Side-chain changes in a minibinder against a bacterial YCII-related domain

The target is a bacterial YCII-related domain-containing protein.

Target sequence: MYIVELTYLKPLADIETHLEVHRRYLDEEYASGLFLASGPKVPREGGVILASGGVSRQDLESALSRDPFRRHGLAEYRVTESTPVKTHPAVRDILS

Starting binder: SNWTSEEIDSQLDAVEDVLIAIDAALKAGDLERALGLIRKAQAMFLKLRSGMNASGAPPEQYETYDRLVRRFADLIREFNERAAQ

Modelled complex:
Amino acid sequence: MYIVELTYLKPLADIETHLEVHRRYLDEEYASGLFLASGPKVPREGGVILASGGVSRQDLESALSRDPFRRHGLAEYRVTESTPVKTHPAVRDILS
Amino acid sequence: SNWTSEEIDSQLDAVEDVLIAIDAALKAGDLERALGLIRKAQAMFLKLRSGMNASGAPPEQYETYDRLVRRFADLIREFNERAAQ
Repeated sequence: MYIVELTYLKPLADIETHLEVHRRYLDEEYASGLFLASGPKVPREGGVILASGGVSRQDLESALSRDPFRRHGLAEYRVTESTPVKTHPAVRDILS
Repeated sequence: SNWTSEEIDSQLDAVEDVLIAIDAALKAGDLERALGLIRKAQAMFLKLRSGMNASGAPPEQYETYDRLVRRFADLIREFNERAAQ
């Protein structure tokens, strides 16, 4: 799986201006099966996207380049790949 | 890569057929069938993306992929609205 950490580079007001378009982008990547879950960080300094390990890192980076937050320079992206070795039964099929 | 342009077009056509079937299942109120087809389409879109990227697909095929994934996102939204009733 991939853990994508977003760190906001602009004030929240600028982030919120693009939030609707960002959410529509996320809906497309949920539909495609690439994104598994996402949400704001606490405190709201950025966000996290959990992505399927079923694609290459290059394919993930290509998909992330289409994020309106990235295109408008609103967030810095950090990608971590992790292979889960222990999983809760309720999420095993999603994460495997 | 191992994918030809013809193989990519065939997969794009196949996933479009699944989207048509999802729409028909939703219109018939068959949420169980719609969900099964949604899961199938998600797997097909993942495979398509990987295959197109590995093959260096031309812009026209990416434009078709993008149109289809947007249709699919709208169908999932409709499914979720119906499932919440």

All structures and binding outcomes here are computed predictions, and none has been checked by experiment.

The first mutant combines Y65R, E78R, F79Y and N80D on binder helix 3, and it ranks better than the start. Binder Y65 only grazes target S32, and none of the new residues holds a lasting contact. Elsewhere, binder R49 gains a hydrogen bond to target S32 and packing against L34, while binder V69 shifts from target S32 to E28. The benefit may be indirect, and no single change can claim it. This becomes the working design.

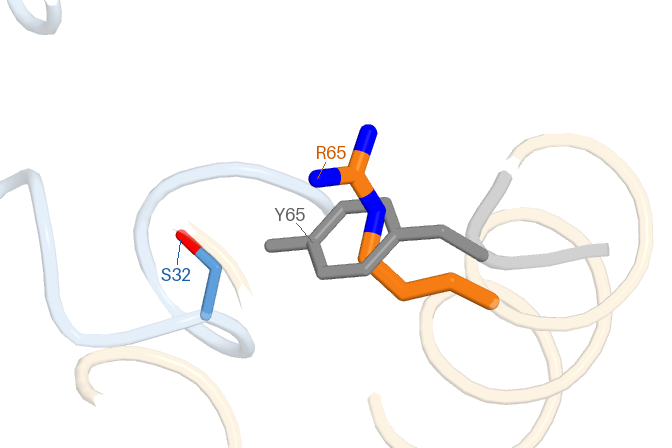
Y65R near target S32, with the old side chain in gray, the new one in orange and the target in blue. Throughout, dashed lines are the polar contacts of just the one model drawn; some don't hold up in repeat predictions, and the text doesn't count them.

R49F, on helix 2, is predicted to destabilize the complex severely. Binder R49 forms a salt bridge with target E29, hydrogen bonds to S32 and leans on L34, whereas the mutant has no reliable bound structure. Phenylalanine can supply neither polar interaction, which probably explains the loss.

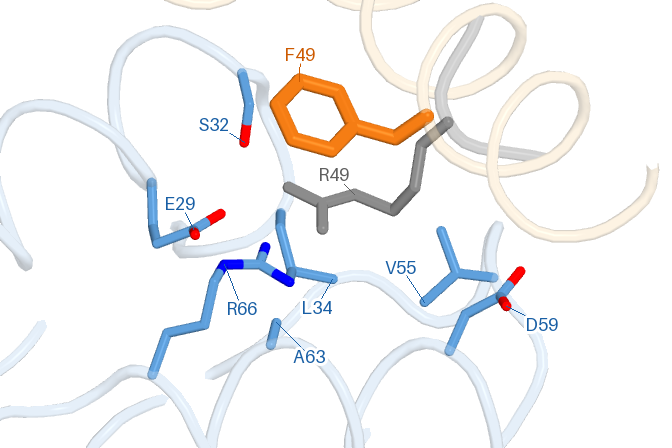
R49F among target residues including E29, S32 and L34.

L46I with R70Y ranks far worse than the working design. Binder L46, on helix 2, rests against target G33, and binder R70, on helix 3, lies along target E28. The mutant cannot be placed with confidence. Losing a positive charge beside a glutamate could hurt, as could branching close to the helix backbone, but the pair does not separate these effects.

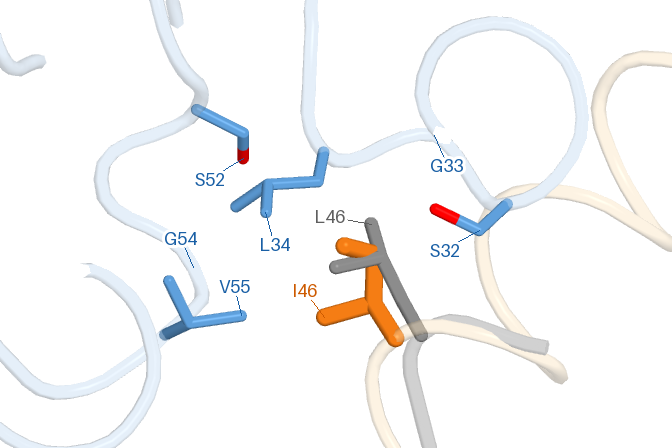
L46I beside target G33, S52, G54 and V55.

With R49Q and S50N, the design is expected to be a much weaker binder. Binder S50 only brushes target G54 and D59, and the mutant's contacts are uncertain. Glutamine at 49 can still hydrogen bond, but it is shorter than arginine and cannot form the salt bridge to target E29. That is a plausible cause, though S50N may contribute.

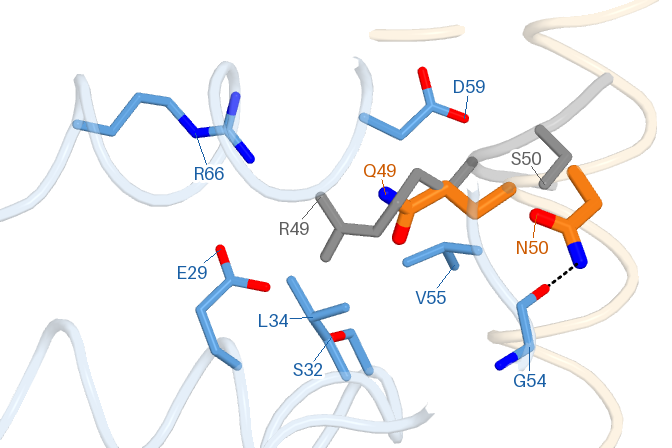
R49Q and S50N with target E29, S32, G54 and D59.

The combination L46A, V69R, F72W and I76V underperforms badly in silico. It alters binder L46 against target G33, binder V69 against target E28, and binder F72 and I76 against target A31. No dependable binding mode emerges. Shrinking some packing residues while enlarging others may spoil the fit of both helices.

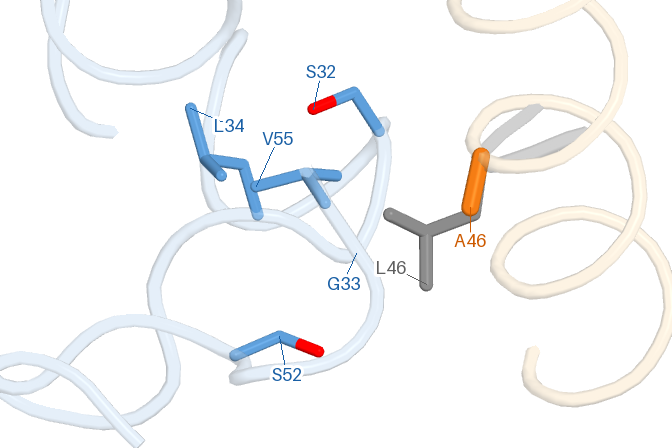
L46A laid onto the working design's pose, near target G33, S52 and V55.

F45L, L46F, S50A and V69I together rank about the same as the working design and are not kept. Binder F46 extends from target G33 to S52, G54 and V55, but binder L45 only skims target A31 and S32, where phenylalanine packed against S32. Binder I69 still meets target E28, and position 50 remains marginal. Gains and losses may cancel.

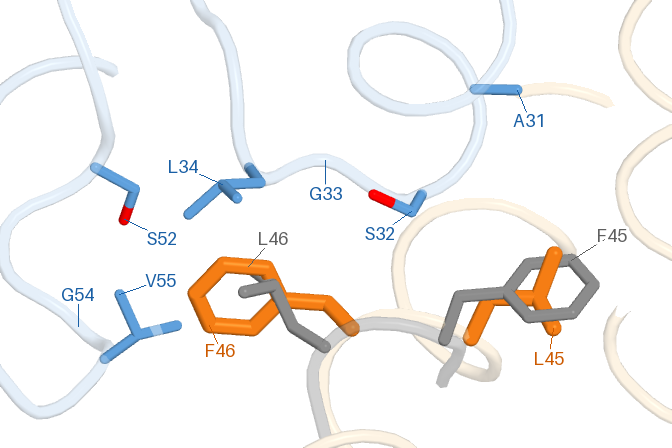
L46F and F45L with target A31, S32, G33, S52, G54 and V55.

N53D, on helix 2, is predicted to diminish binding sharply. Binder N53 sits against target D59 and hydrogen bonds to it, while the mutant finds no convincing placement. Aspartate has nearly the same shape, so the likely problem is chemical: it removes the amide donor and sets one negative charge against another.

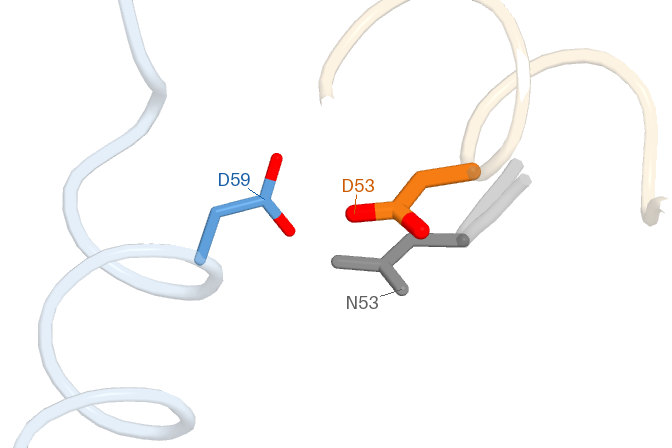
N53D opposite target D59.

Pairing S50P with R70Y gives a mutant that ranks far worse. Its bound structure is too uncertain to interpret. Binder S50 has little contact to lose, but proline inside helix 2 could distort the backbone that carries R49 and N53. Tyrosine again removes the arginine beside target E28, so either change could be responsible.

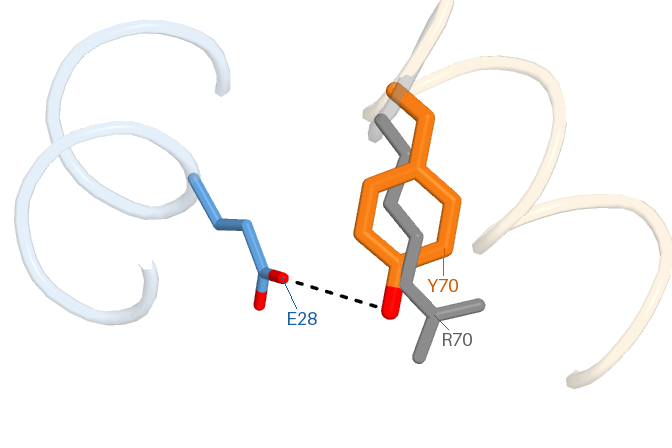
R70Y next to target E28.

L46I with S50D is expected to be a weaker binder. The original residues lie against target G33 and at the edge of target G54 and D59, respectively, and their replacements cannot be positioned reliably. An aspartate near target D59 may be repelled, although its effect is not isolated from that of L46I.

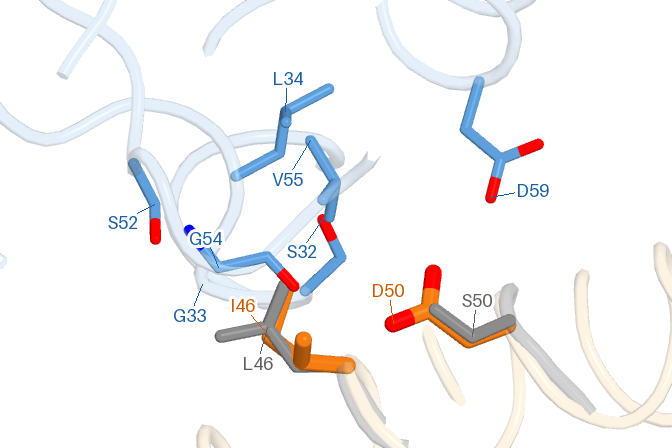
L46I and S50D overlaid on the working design's pose, with target G33, G54 and D59.

Q42M, R49E, S50T and N53D, all on helix 2, are predicted to destabilize the complex greatly. Methionine cannot reproduce a glutamine side chain's hydrogen bonding, and binder Q42 bonds to the backbone of target Y30. The new acids at 49 and 53 would face target E29 and D59. With no trustworthy structure, repulsion is an inference, but N53D alone is already very costly.

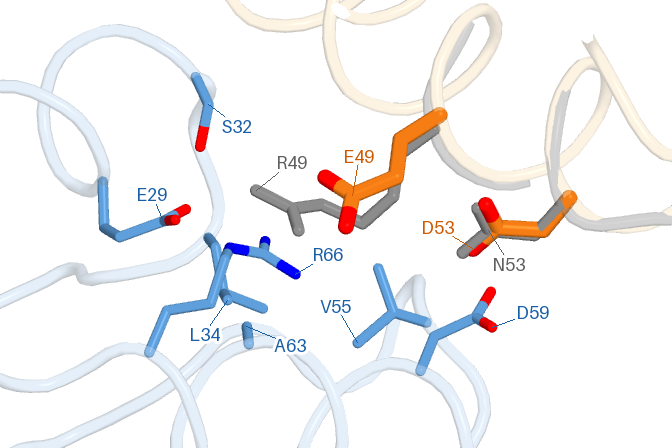
R49E and N53D overlaid on the working design's pose, with target E29, S32, D59 and R66.

On its own, V69K underperforms by a wide margin in silico. Binder V69 packs against target E28, so lysine might seem to offer a salt bridge, yet the mutant has no well-defined way of docking. Given that isoleucine is tolerated in an earlier combination, this spot probably prefers a compact nonpolar side chain.

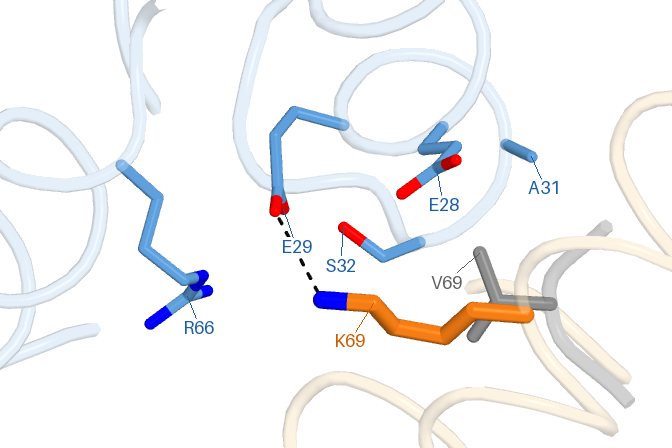
V69K near target E28, E29, A31 and S32.

R39V and G51A, on helix 2, are predicted to boost binding. Neither position keeps a steady hold on the target before or after, so their contacts do not explain the gain. Alanine favors helices more than glycine does and might steady the stretch between binder R49 and N53. Both changes join the working design.

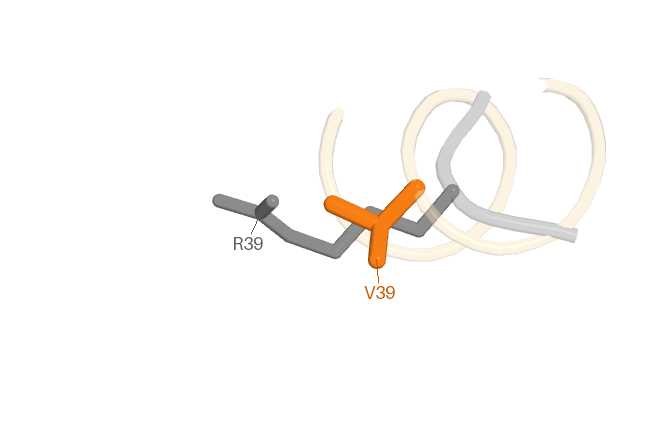
R39V, with no target residue near enough to be drawn.

The mutant carrying F45Y, L46T, N53L and R77M ranks far worse. In the working design, binder F45 rests on target S32, while binder L46 touches target V55 and shares a backbone hydrogen bond with S32. The mutant's placement is unresolved. Leucine and methionine would give up the hydrogen bond from binder N53 to target D59 and the salt bridge from binder R77 to target D27, but the blame cannot be divided.

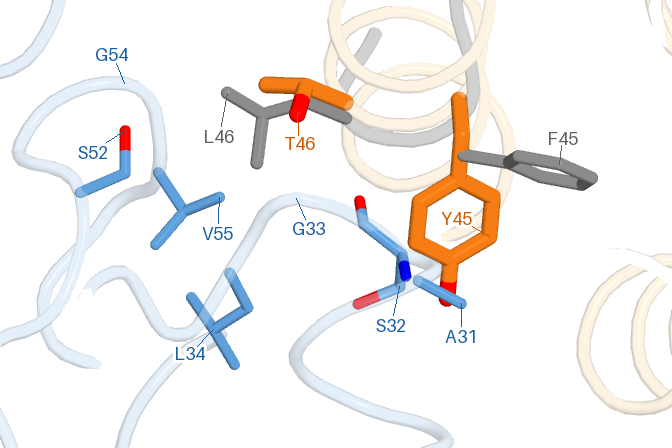
L46T and F45Y laid onto the working design's pose, near target S32, G33 and V55.

F72A, on helix 3, outperforms the working design by a wide margin in silico. The phenylalanine presses on target A31, which the alanine hardly reaches. Binder Q42 now packs against target A31 and binder V69 against target S32, although binder R77 loses its salt bridge to target D27. Perhaps the large ring keeps its neighbors from settling onto the target helix. F72A is carried forward.

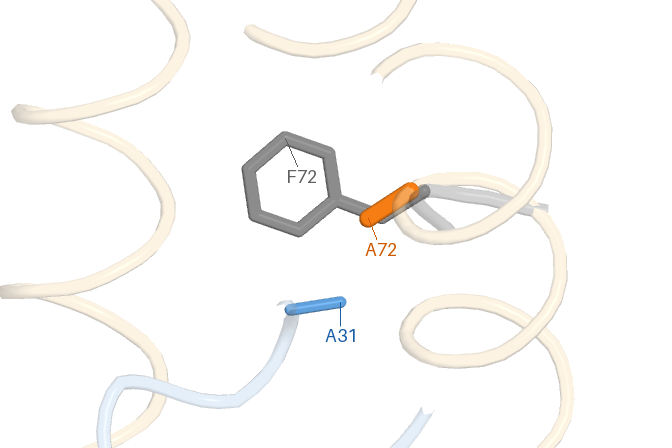
F72A facing target A31.

Q42W with L46H is expected to be a far weaker binder. Binder W42 keeps a hydrogen bond to the target Y30 backbone and reaches target L36, S52 and I94, but leaves A31. Binder H46 trades target S52 and V55 for G33 and G54, hydrogen bonding to the G33 backbone. Binder R49 also gains a salt bridge to target D59, while binder N53 stops packing there. The new contacts do not explain the drop, though crowding or partial burial of the polar histidine might.

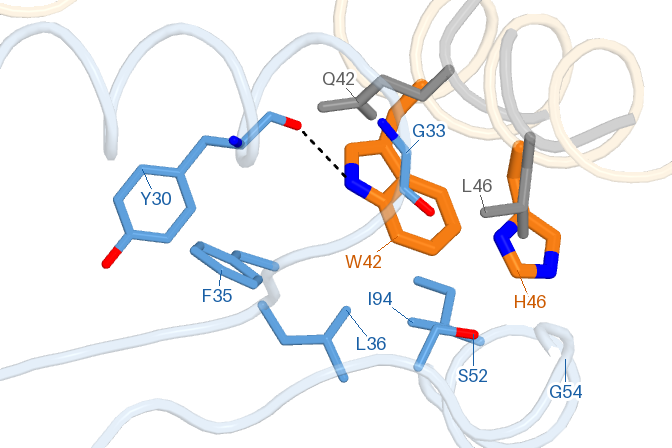
Q42W and L46H with target Y30, G33, L36, S52, G54 and I94.

I76W is predicted to diminish binding greatly. Binder I76 fits against target Y30 and A31, while tryptophan keeps only A31, and binder Q42 loses its own packing on that residue. As at position 72, a large ring seems to interfere with the fit around target A31.

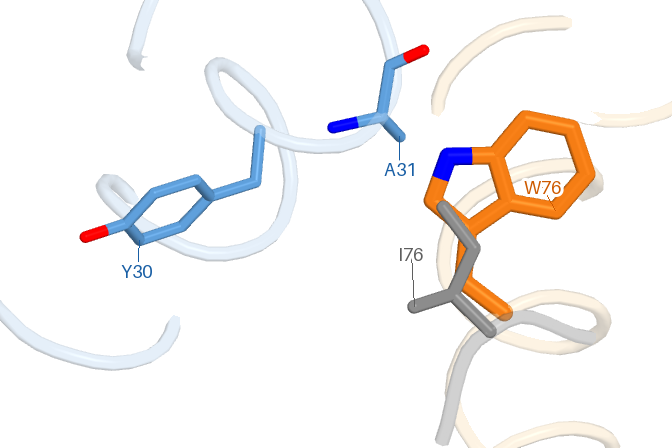
I76W beside target Y30 and A31.

L46I alone leaves predicted binding about unchanged and is not adopted. Isoleucine keeps target V55 and exchanges S52 for G33 and G54, while binder Q42 slips off target A31. Losing that contact is therefore not always costly. The result also points toward R70Y and S50D in the earlier pairs, though those have a different background.

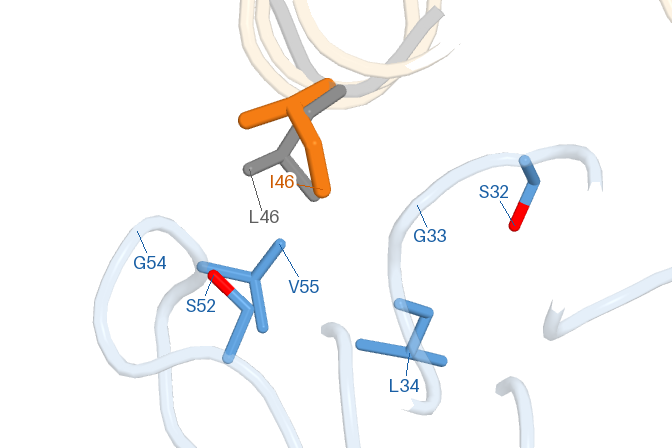
L46I among target G33, S52, G54 and V55.

N53L plus I76N underperforms in silico. Binder L53 still lies against target D59 but cannot hydrogen bond through its side chain. Binder N76 loses target Y30 and scarcely meets A31. The salt bridge from binder R77 to target D27 returns, apparently without making up for these losses.

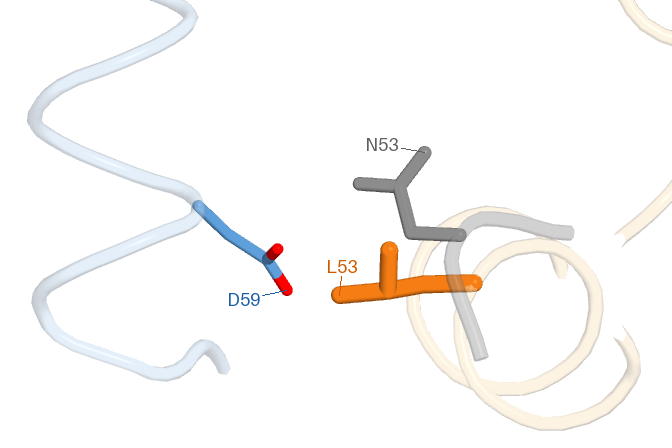
N53L next to target D59.

The best design overall is the one reached with F72A, which also carries R39V, G51A, Y65R, E78R, F79Y and N80D. It ranks far better than the start, and its interface is predicted with confidence.

Final binder: SNWTSEEIDSQLDAVEDVLIAIDAALKAGDLERALGLIVKAQAMFLKLRSAMNASGAPPEQYETRDRLVRRAADLIRRYDERAAQ

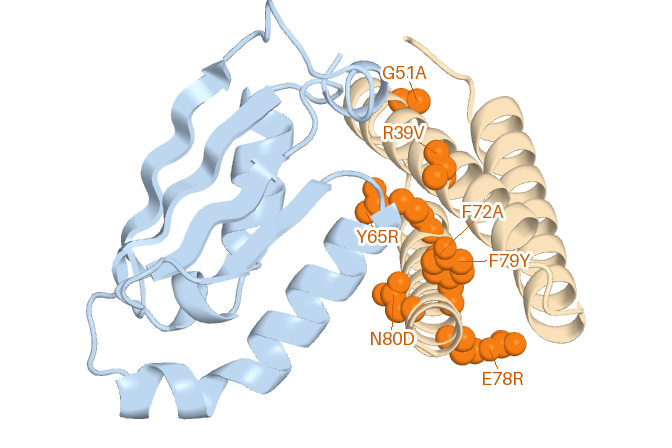
The final complex, with the target in pale blue, the binder in pale orange and the side chains that differ from the start as orange spheres.

Against this target, the predictions favor specific polar partners on binder helix 2. They want arginine at 49 for target E29 and S32, even with target R66 nearby, and asparagine at 53 for target D59. Glutamine at 42 bonds to the target Y30 backbone, though it is never changed alone. Binder F45 covers target S32, and position 46 suits a hydrophobic residue such as leucine or isoleucine near target V55.

On binder helix 3, the predictions favor modest side chains along target D27 to S32: valine at 69, alanine at 72 and 73, and isoleucine at 76, with binder R70 retained beside target E28. The salt bridge from binder R77 appears dispensable. They disfavor acids facing target D59, replacement of binder R49, lysine at 69, and large aromatic rings at 72 or 76 over target A31.